The target is a DUF4280 domain-containing protein from Bacteroidota.

Target sequence: MGVLIQPEDGGTFEYIKDGATMICDKGSAPCQIKATKKVLTHNGVYSCSTIDKNPIVNTIDFAVCSITQKPCKGCISLLEWVDFKKDVFIEGKNALIDKTFINCAMGGKVQFLNSGQ

Starting nanobody, numbered sequentially along the chain: QVQLQESGGGLVQAGGSLRLSCAASGRTSSLKVMGWFRQAPGKEREFVAAIALKFGLAKYVDSVKGRFTISRDNSKNTVYLEMNSLKPEDTAVYYCGANEGAFIGKRSVDRFKYWGQGTQVTVSS

Folding the sequences together gives this model.
């Protein structure tokens, strides 16, 4: 029994960790994702997975949306991550990597600026 | 579809300063990130600095933090690298890169779709 530990560096890509900066191309501010699963990486930070799309739990808020002209409502929770790491799992959910993105149901595209920590 | 043109390289004494410019032209509206890489003779091209064009968030390699500053002027589709306190080890060909993806990381070289021709920076002791 043990904690799943992912490499900090996956070769030609980077895994997304707790604290990674996200942007929405229709948002007015970036945010930092907080991982749901508490699976430590090599450097002692938690890895993000496809479960991490809840605006409250995962602290996802892009401020004023240029599509609605109102505060972001976290509509990414209605859609699915794309281009995640298909063969690596964090407690049963796929790991997120640098190219991973998710669309917002209102029409924004959400991407990572960095991998965190 | 996107062309990148560097300028501002040259010869400078150690401790001196240079400002590099990279102007983007063509279909620039899709660009999310621009940055600078450098390659010394016999070495791999290495990341120097990058900036997210929407919010101006920047990332630097550790060896240049506090000495180099990347900035952008979106009205001119141009990014700048202000290089201060230059050292002989900063000598390299500096390349501008640009990409339609937002990610800025240590291994972003293969994600930059567009590249400039490079500009030589030489720092003499």
């Amino acid at each position: 029994m043990g904690v799943l530990i992912q490499p900090e560096d996956g070769g030609t890509f980077e895994y997304i960790k707790d604290g990674a900066t996200m942007i929405c191309d229709k948002g007015s501010a970036p945010c930092q994702i907080k991982a749901t699963k508490k699976v430590l990486t090599h450097n002692g930070v938690y890895s993000c997975s496809t479960i991490d799309k809840n605006p409250i739990v995962n602290t996802i808020d892009f401020a004023v949306c240029s599509i609605t002209q109102k505060p972001c409502k976290g509509c990414i929770s209605l859609l699915e991550w794309v281009d995640f790491k298909k063969d690596v799992f964090i407690e049963g959910k796929n790991a997120l990597i640098d190219k991973t993105f998710i669309n917002c149901a209102m029409g924004g595209k959400v991407q990572f600026l960095n991998s965190g920590q | 579809q996107v062309q990148l043109q560097e300028s501002g390289g040259g010869l400078v004494q150690a401790g001196g300063s240079l400002r590099l410019s990279c102007a983007a032209s063509g279909r620039t509206s899709s660009l999310k990130v621009m940055g600078w890489f450098r390659q010394a003779p016999g070495k791999e091209r290495e990341f120097v600095a990058a900036i997210a064009l929407k919010f101006g968030l920047a990332k630097y390699v550790d060896s240049v933090k506090g000495r180099f500053t990347i900035s952008r002027d979106n009205s001119k589709n141009t990014v700048y690298l202000e290089m201060n306190s230059l050292k002989p080890e900063d000598t390299a060909v500096y390349y501008c890169g640009a990409n339609e993806g937002a990610f800025i990381g240590k291994r972003s070289v293969d994600r930059f779709k567009y590249w400039g021709q490079g500009t030589q920076v030489t720092v003499s002791s």

Every structure and binding outcome here is a computed prediction, with no measurements behind it.

Suppose we mutate glycine 101 to glutamine and arginine 107 to tyrosine in the binder's CDR3 loop. Is binding predicted to drop? No, it's predicted to rise. Gln101 reaches target Lys99. Tyr107 trades arginine's salt bridge to target Asp9 for a hydrogen bond and lays its ring along the loop from Gly11 to Glu14. Either mutation could be responsible, and both enter the template, the best design so far.

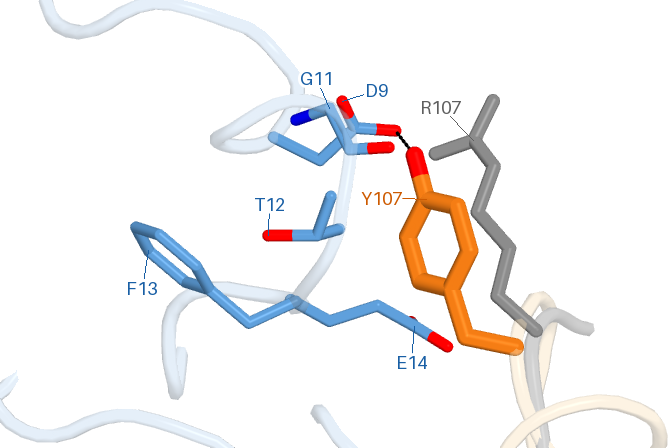
Arginine 107 to tyrosine beside target Asp9 and Gly11 to Glu14, with the old side chain gray, the new one orange and the target blue. Each close-up shows one of several predicted models, with close polar atoms joined by dashes; the description keeps to bonds found in a majority of the models.

What do lysine 32 to phenylalanine, alanine 102 to phenylalanine and phenylalanine 103 to leucine do to predicted binding? They impair it severely. In the template, CDR1's Lys32 only grazes the target, while Ala102 meets target Ile23 and Gln111, and Phe103 nestles among target Glu14, Asp98 and Phe112 to Ser115. The variant cannot be placed reliably, so crowding or lost ring contacts are only guesses.

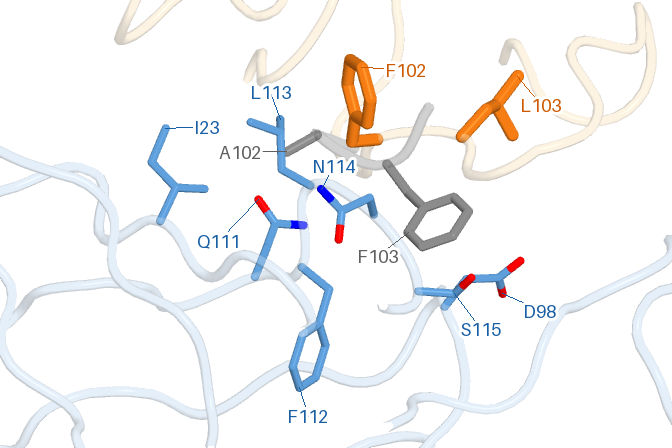
Phenylalanine 103 to leucine and alanine 102 to phenylalanine, near target Ile23, Asp98 and Gln111 to Ser115.

Does phenylalanine 103 to lysine make a better binder? No, it's predicted to make a far poorer one. No dependable bound structure emerges, but a flexible, charged chain probably cannot replace the ring's broad contact, even with acidic target residues nearby.

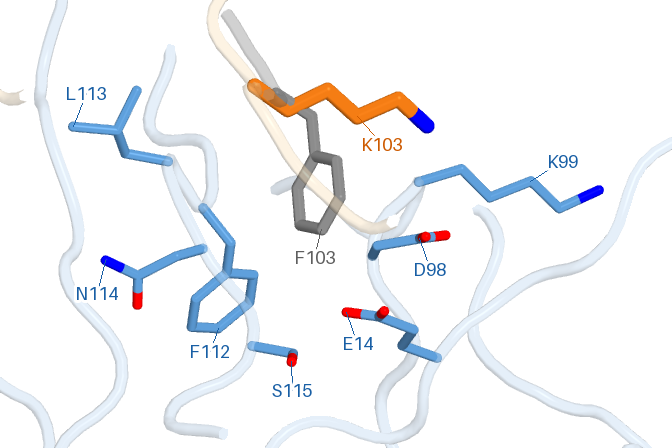
Phenylalanine 103 to lysine, near target Glu14, Asp98 and Phe112.

Would you expect phenylalanine 55 to tryptophan plus phenylalanine 103 to tyrosine to loosen the binder's hold? Yes, the modelled hold loosens. In CDR2, Trp55 keeps target Ile23 and Ser28 to Pro30 and adds Gly27. Tyr103 gains hydrogen bonds to target Glu14 and Ser115 but loses the backbone bond to Phe112. This pairing cannot tell us which mutation costs more.

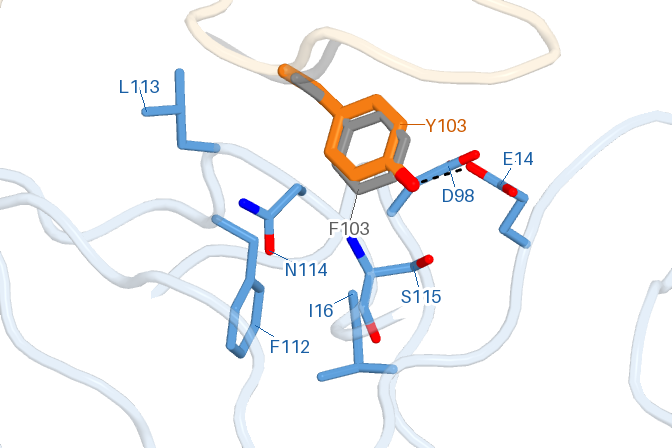
Phenylalanine 103 to tyrosine, near target Glu14, Phe112 and Ser115.

Assume phenylalanine 103 to tyrosine is introduced alone. Is binding predicted to drop? Yes, it is. Tyr103 makes both new hydrogen bonds and this time keeps the bond to target Phe112. However, binder Lys106 loses its backbone bond to target Glu14, and binder Tyr107 lets go of target Asp9. Accommodating the hydroxyl may unsettle the rest of this template's loop.

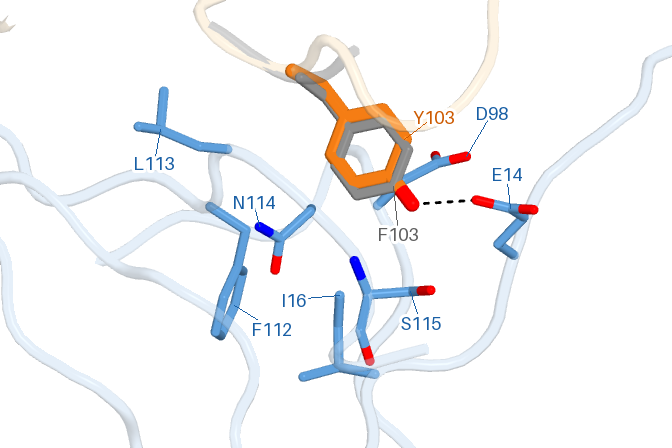
Phenylalanine 103 to tyrosine, among target Glu14, Asp98 and Phe112 to Ser115.

How does alanine 52 to serine affect binding? It has essentially no predicted effect, so the template keeps alanine. Both small side chains rest against target Leu113 from CDR2, and the added hydroxyl finds no hydrogen-bond partner on the target.

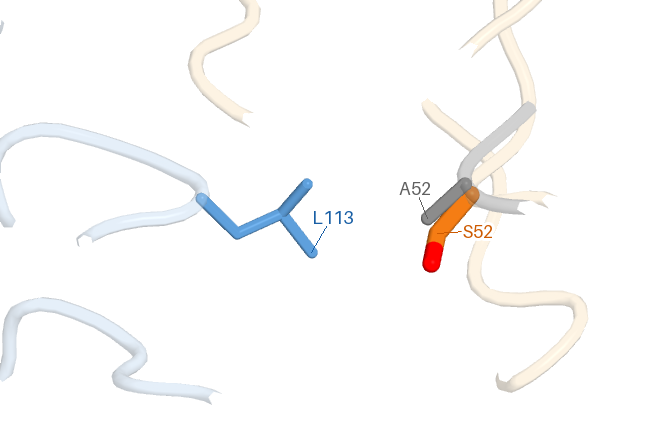
Alanine 52 to serine, beside target Leu113.

Is the lysine 54 to arginine variant a better binder than the template? No, they're predicted to be on par, and lysine stays. Either CDR2 residue lies against target Asp25 and hydrogen-bonds to the backbone of Asp25 and Gly27, suggesting that both long, positive donors suit this loop.

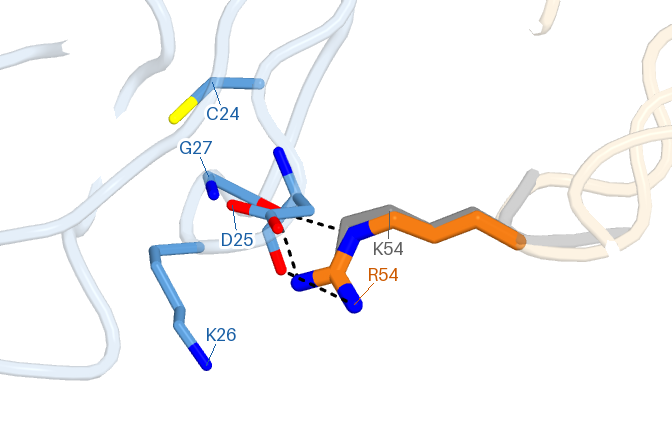
Lysine 54 to arginine, beside target Cys24 to Gly27.

Should glutamate 100 to aspartate, alanine 102 to asparagine and phenylalanine 103 to leucine loosen the grip? Yes, the predicted grip is far weaker. Asp100 and Asn102 fall away from target Gln111. Leu103 retains only target Asp98 from the ring's many neighbours and loses the backbone bond to Phe112. That loss is a plausible cause, though the other mutations may contribute.

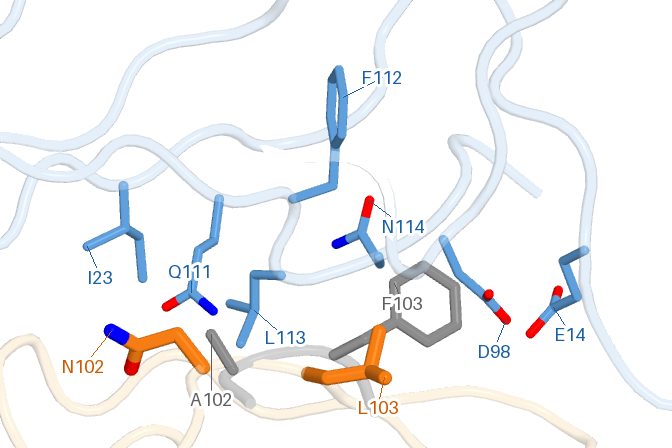
Phenylalanine 103 to leucine and alanine 102 to asparagine, near target Ile23, Asp98 and Phe112.

Say we change lysine 54 to aspartate. Does predicted binding fall? Yes, it falls. Asp54 still touches target Asp25, but the hydrogen bonds to the Asp25 and Gly27 backbone disappear. A carboxylate cannot donate those bonds, and it probably repels Asp25 too.

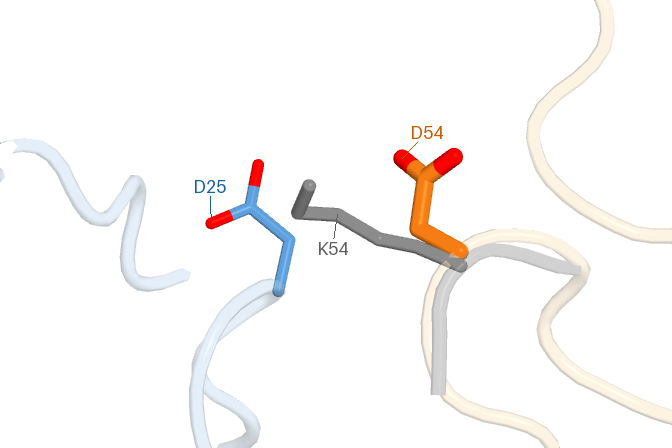
Lysine 54 to aspartate beside target Asp25, with the old binder overlaid on the new pose.

What happens to binding with phenylalanine 55 to serine, glutamate 100 to isoleucine and phenylalanine 103 to leucine? It's predicted to suffer badly. Binder Glu100 has little contact to lose, but the rings cover separate target patches, around Pro30 and Phe112. Removing both may be too much, although there is no trustworthy model of the complex to confirm it.

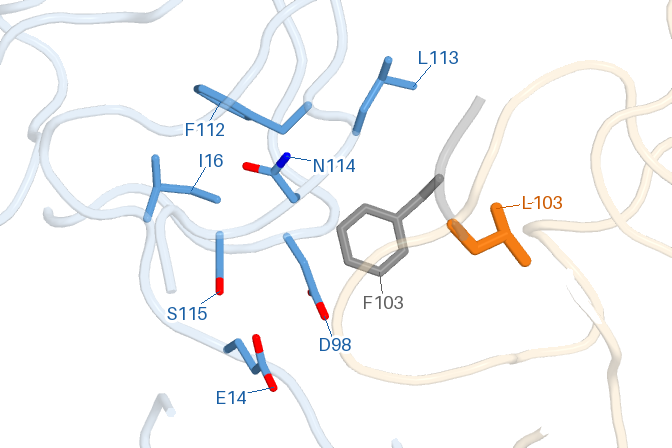
Phenylalanine 103 to leucine, near target Glu14, Asp98 and Phe112 to Ser115.

Do lysine 32 to isoleucine, phenylalanine 103 to tyrosine and aspartate 110 to leucine make a better binder? Yes, a far better one by prediction, and this becomes the template. Where Asp110 had no lasting contact, CDR3's Leu110 settles on target Thr12, whose methyl group may suit a hydrophobic partner. Ile32 only brushes target Ile23 and Gln111. Tyr103 hydrogen-bonds to target Glu14 and keeps its backbone bond to Phe112, while packing less widely.

Since Tyr103 alone lowers predicted binding, the gain probably comes from Ile32, Leu110 or the way the mutations combine.

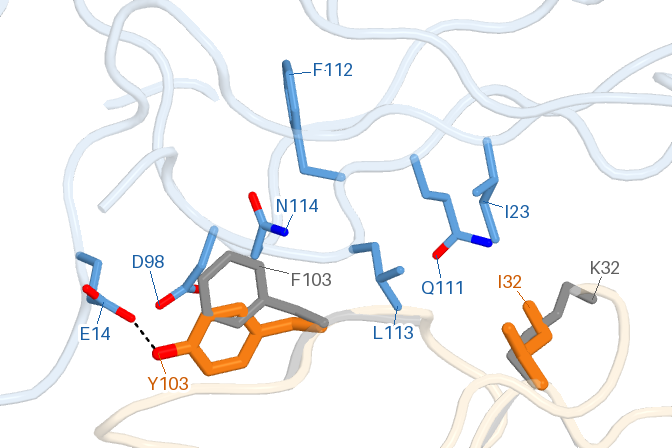
Phenylalanine 103 to tyrosine and lysine 32 to isoleucine, near target Glu14, Ile23, Gln111 and Phe112.

Would alanine 52 to valine, tyrosine 107 to arginine and leucine 110 to aspartate loosen the hold? Yes, the computed hold loosens sharply. Val52 still meets target Leu113, but binder Leu57 no longer does. Arg107 keeps only Thr12 and Glu14 of the target loop, and Asp110 loses Thr12. Thinner coverage of that loop is a likely factor, though valine's bulk could also matter.

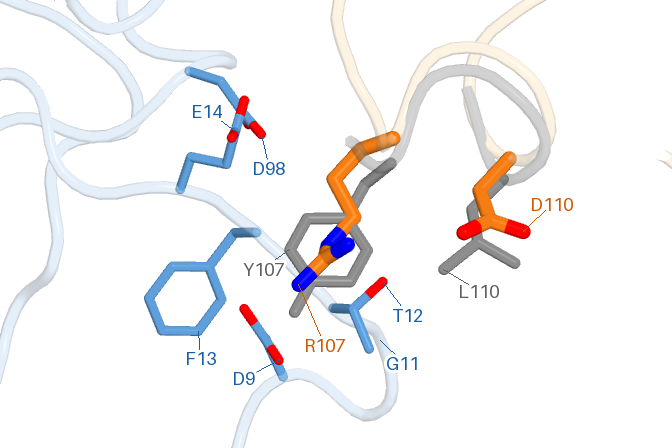
Tyrosine 107 to arginine and leucine 110 to aspartate, near target Asp9 and Gly11 to Glu14.

Suppose we mutate tyrosine 103 to phenylalanine and arginine 111 to asparagine. Is binding expected to drop? Yes, it is. Phe103 regains broader packing but gives up the hydrogen bond to target Glu14. Also in CDR3, the short, neutral Asn111 loses arginine's salt bridge to target Asp98 and its bond to the Thr12 backbone. Phenylalanine serves well in the earlier template, so suspicion falls on Asn111, without proof.

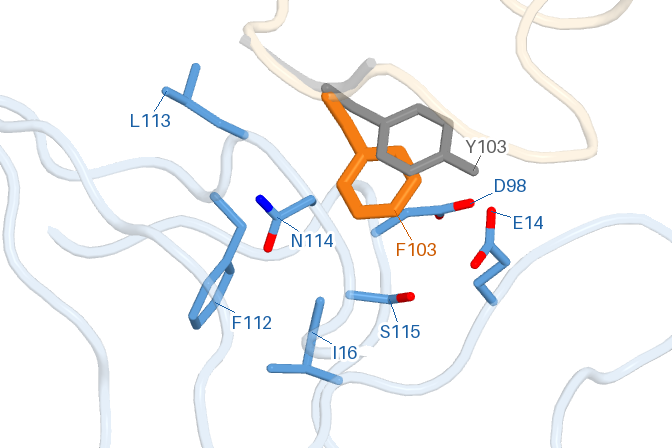
Tyrosine 103 to phenylalanine, near target Glu14, Asp98 and Phe112 to Ser115.

What does phenylalanine 55 to tryptophan do by itself? It improves predicted binding and joins the template. Trp55 covers target Ile23, Ala29 and Pro30, dropping Ser28, while binder Ala102 gains contact with target Leu113. The larger ring may fit this hydrophobic patch better, a benefit that does not show when it is paired with Tyr103 on the earlier template.

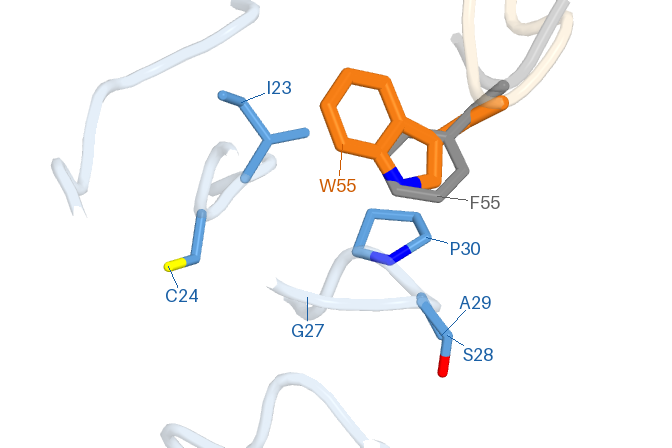
Phenylalanine 55 to tryptophan, beside target Ile23, Ala29 and Pro30.

Does tyrosine 107 to arginine, alone, beat the template? No, it's predicted to bind far more poorly. Arg107 holds on to target Gly11 and Thr12 but loses Asp9, Phe13 and Glu14, and it forms no salt bridge. Despite its acidic residues, this loop seems to prefer tyrosine's flat ring and hydroxyl to a positive charge here.

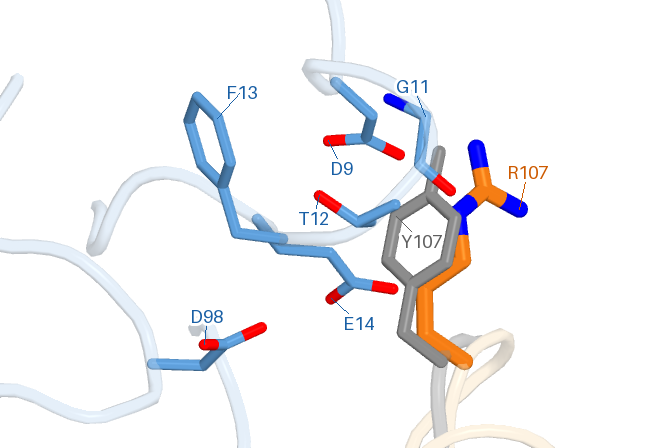
Tyrosine 107 to arginine, beside target Asp9 and Gly11 to Glu14.

Would you expect isoleucine 104 to leucine, glycine 105 to alanine and leucine 110 to threonine to weaken the hold? Yes, the predicted loss is large. Leu104 preserves the contacts with target Leu113, and Ala105 merely skims the surface. But Thr110 loses target Thr12, and binder Ala102 and Tyr103 lose their backbone hydrogen bonds to target Gln111 and Phe112. A shifted CDR3, the missing Leu110 or both could explain it.

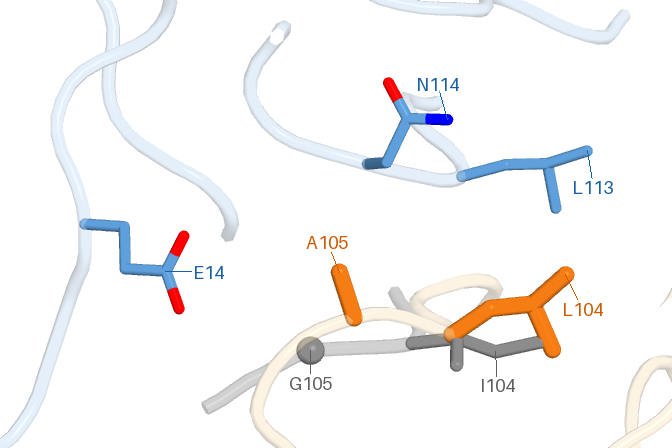
Isoleucine 104 to leucine and glycine 105 to alanine, near target Glu14, Leu113 and Asn114.

Assume glycine 105 to proline comes with tyrosine 107 to phenylalanine. Is binding predicted to drop? Yes, steeply. Phe107 loses tyrosine's hydrogen bonds and scarcely reaches target Glu14. Binder Lys106 loses its salt bridge to target Asp9, and binder Leu110 leaves target Thr12. Proline may forbid a backbone shape that glycine allows, but its effect cannot be separated from that of the missing hydroxyl.

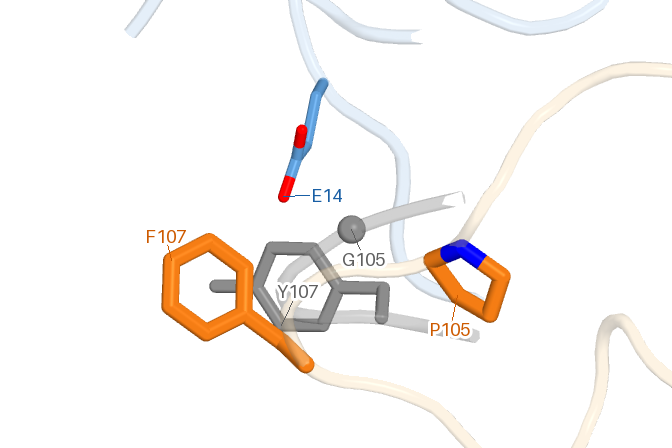
Tyrosine 107 to phenylalanine and glycine 105 to proline near target Glu14, with the old binder overlaid on the new pose.

How does isoleucine 32 to asparagine affect predicted binding? It impairs it. Both residues only graze target Gln111, so direct contacts don't explain the result. The effect may be indirect: binder Leu57 loses target Pro30, and binder Ala102 loses target Leu113 and its hydrogen bond to Gln111. Perhaps isoleucine helps brace the neighbouring loops.

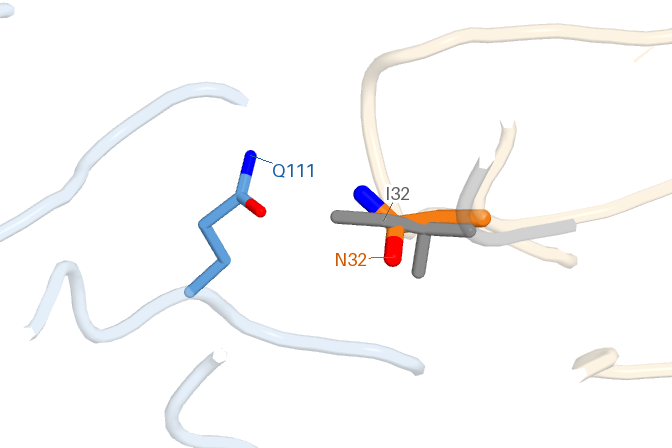
Isoleucine 32 to asparagine, beside target Gln111.

The best design overall carries the new residues Ile32, Trp55, Gln101, Tyr103, Tyr107 and Leu110. It is predicted to bind far better than the starting nanobody, with a confidently modelled interface.

Final sequence: QVQLQESGGGLVQAGGSLRLSCAASGRTSSLIVMGWFRQAPGKEREFVAAIALKWGLAKYVDSVKGRFTISRDNSKNTVYLEMNSLKPEDTAVYYCGANEQAYIGKYSVLRFKYWGQGTQVTVSS

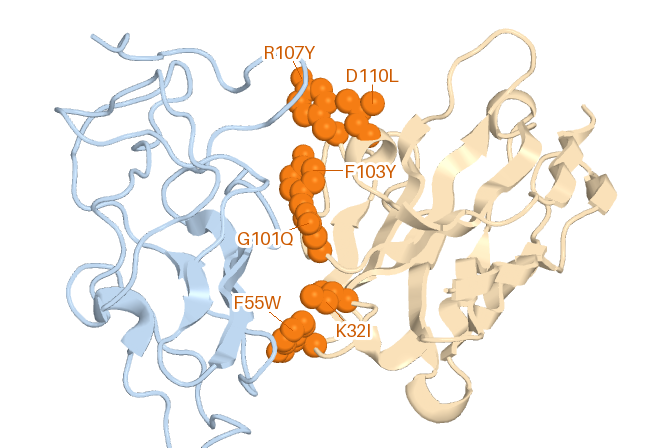
The whole final complex, with the target pale blue, the binder pale orange and side chains that differ from the start as orange spheres.

For this target, the predictions favor a binder with aromatic side chains on three patches. Tyr107 lies along the target's Asp9 to Glu14 loop, and Trp55 covers target Ile23, Ala29 and Pro30, each supported by a single-mutation comparison. A ring at binder position 103 sits between target Glu14 and Asp98, with its backbone bonded to Phe112. Whether phenylalanine or tyrosine serves better there may depend on the surrounding sequence.

Around those rings, the models favor lysine or arginine at binder position 54 and isoleucine over asparagine at 32, and they accept alanine or serine at 52. Combined mutations suggest, less firmly, keeping Leu110 against target Thr12, Arg111 paired with target Asp98, and the small Ala102 and Gly105 where CDR3 follows target Gln111 to Leu113.

The binder changes to avoid, by these predictions, are an acid at 54, arginine at 107 and lysine at 103. Leucine at 103 and replacements for Gly105 also look risky, though they appear only alongside other mutations.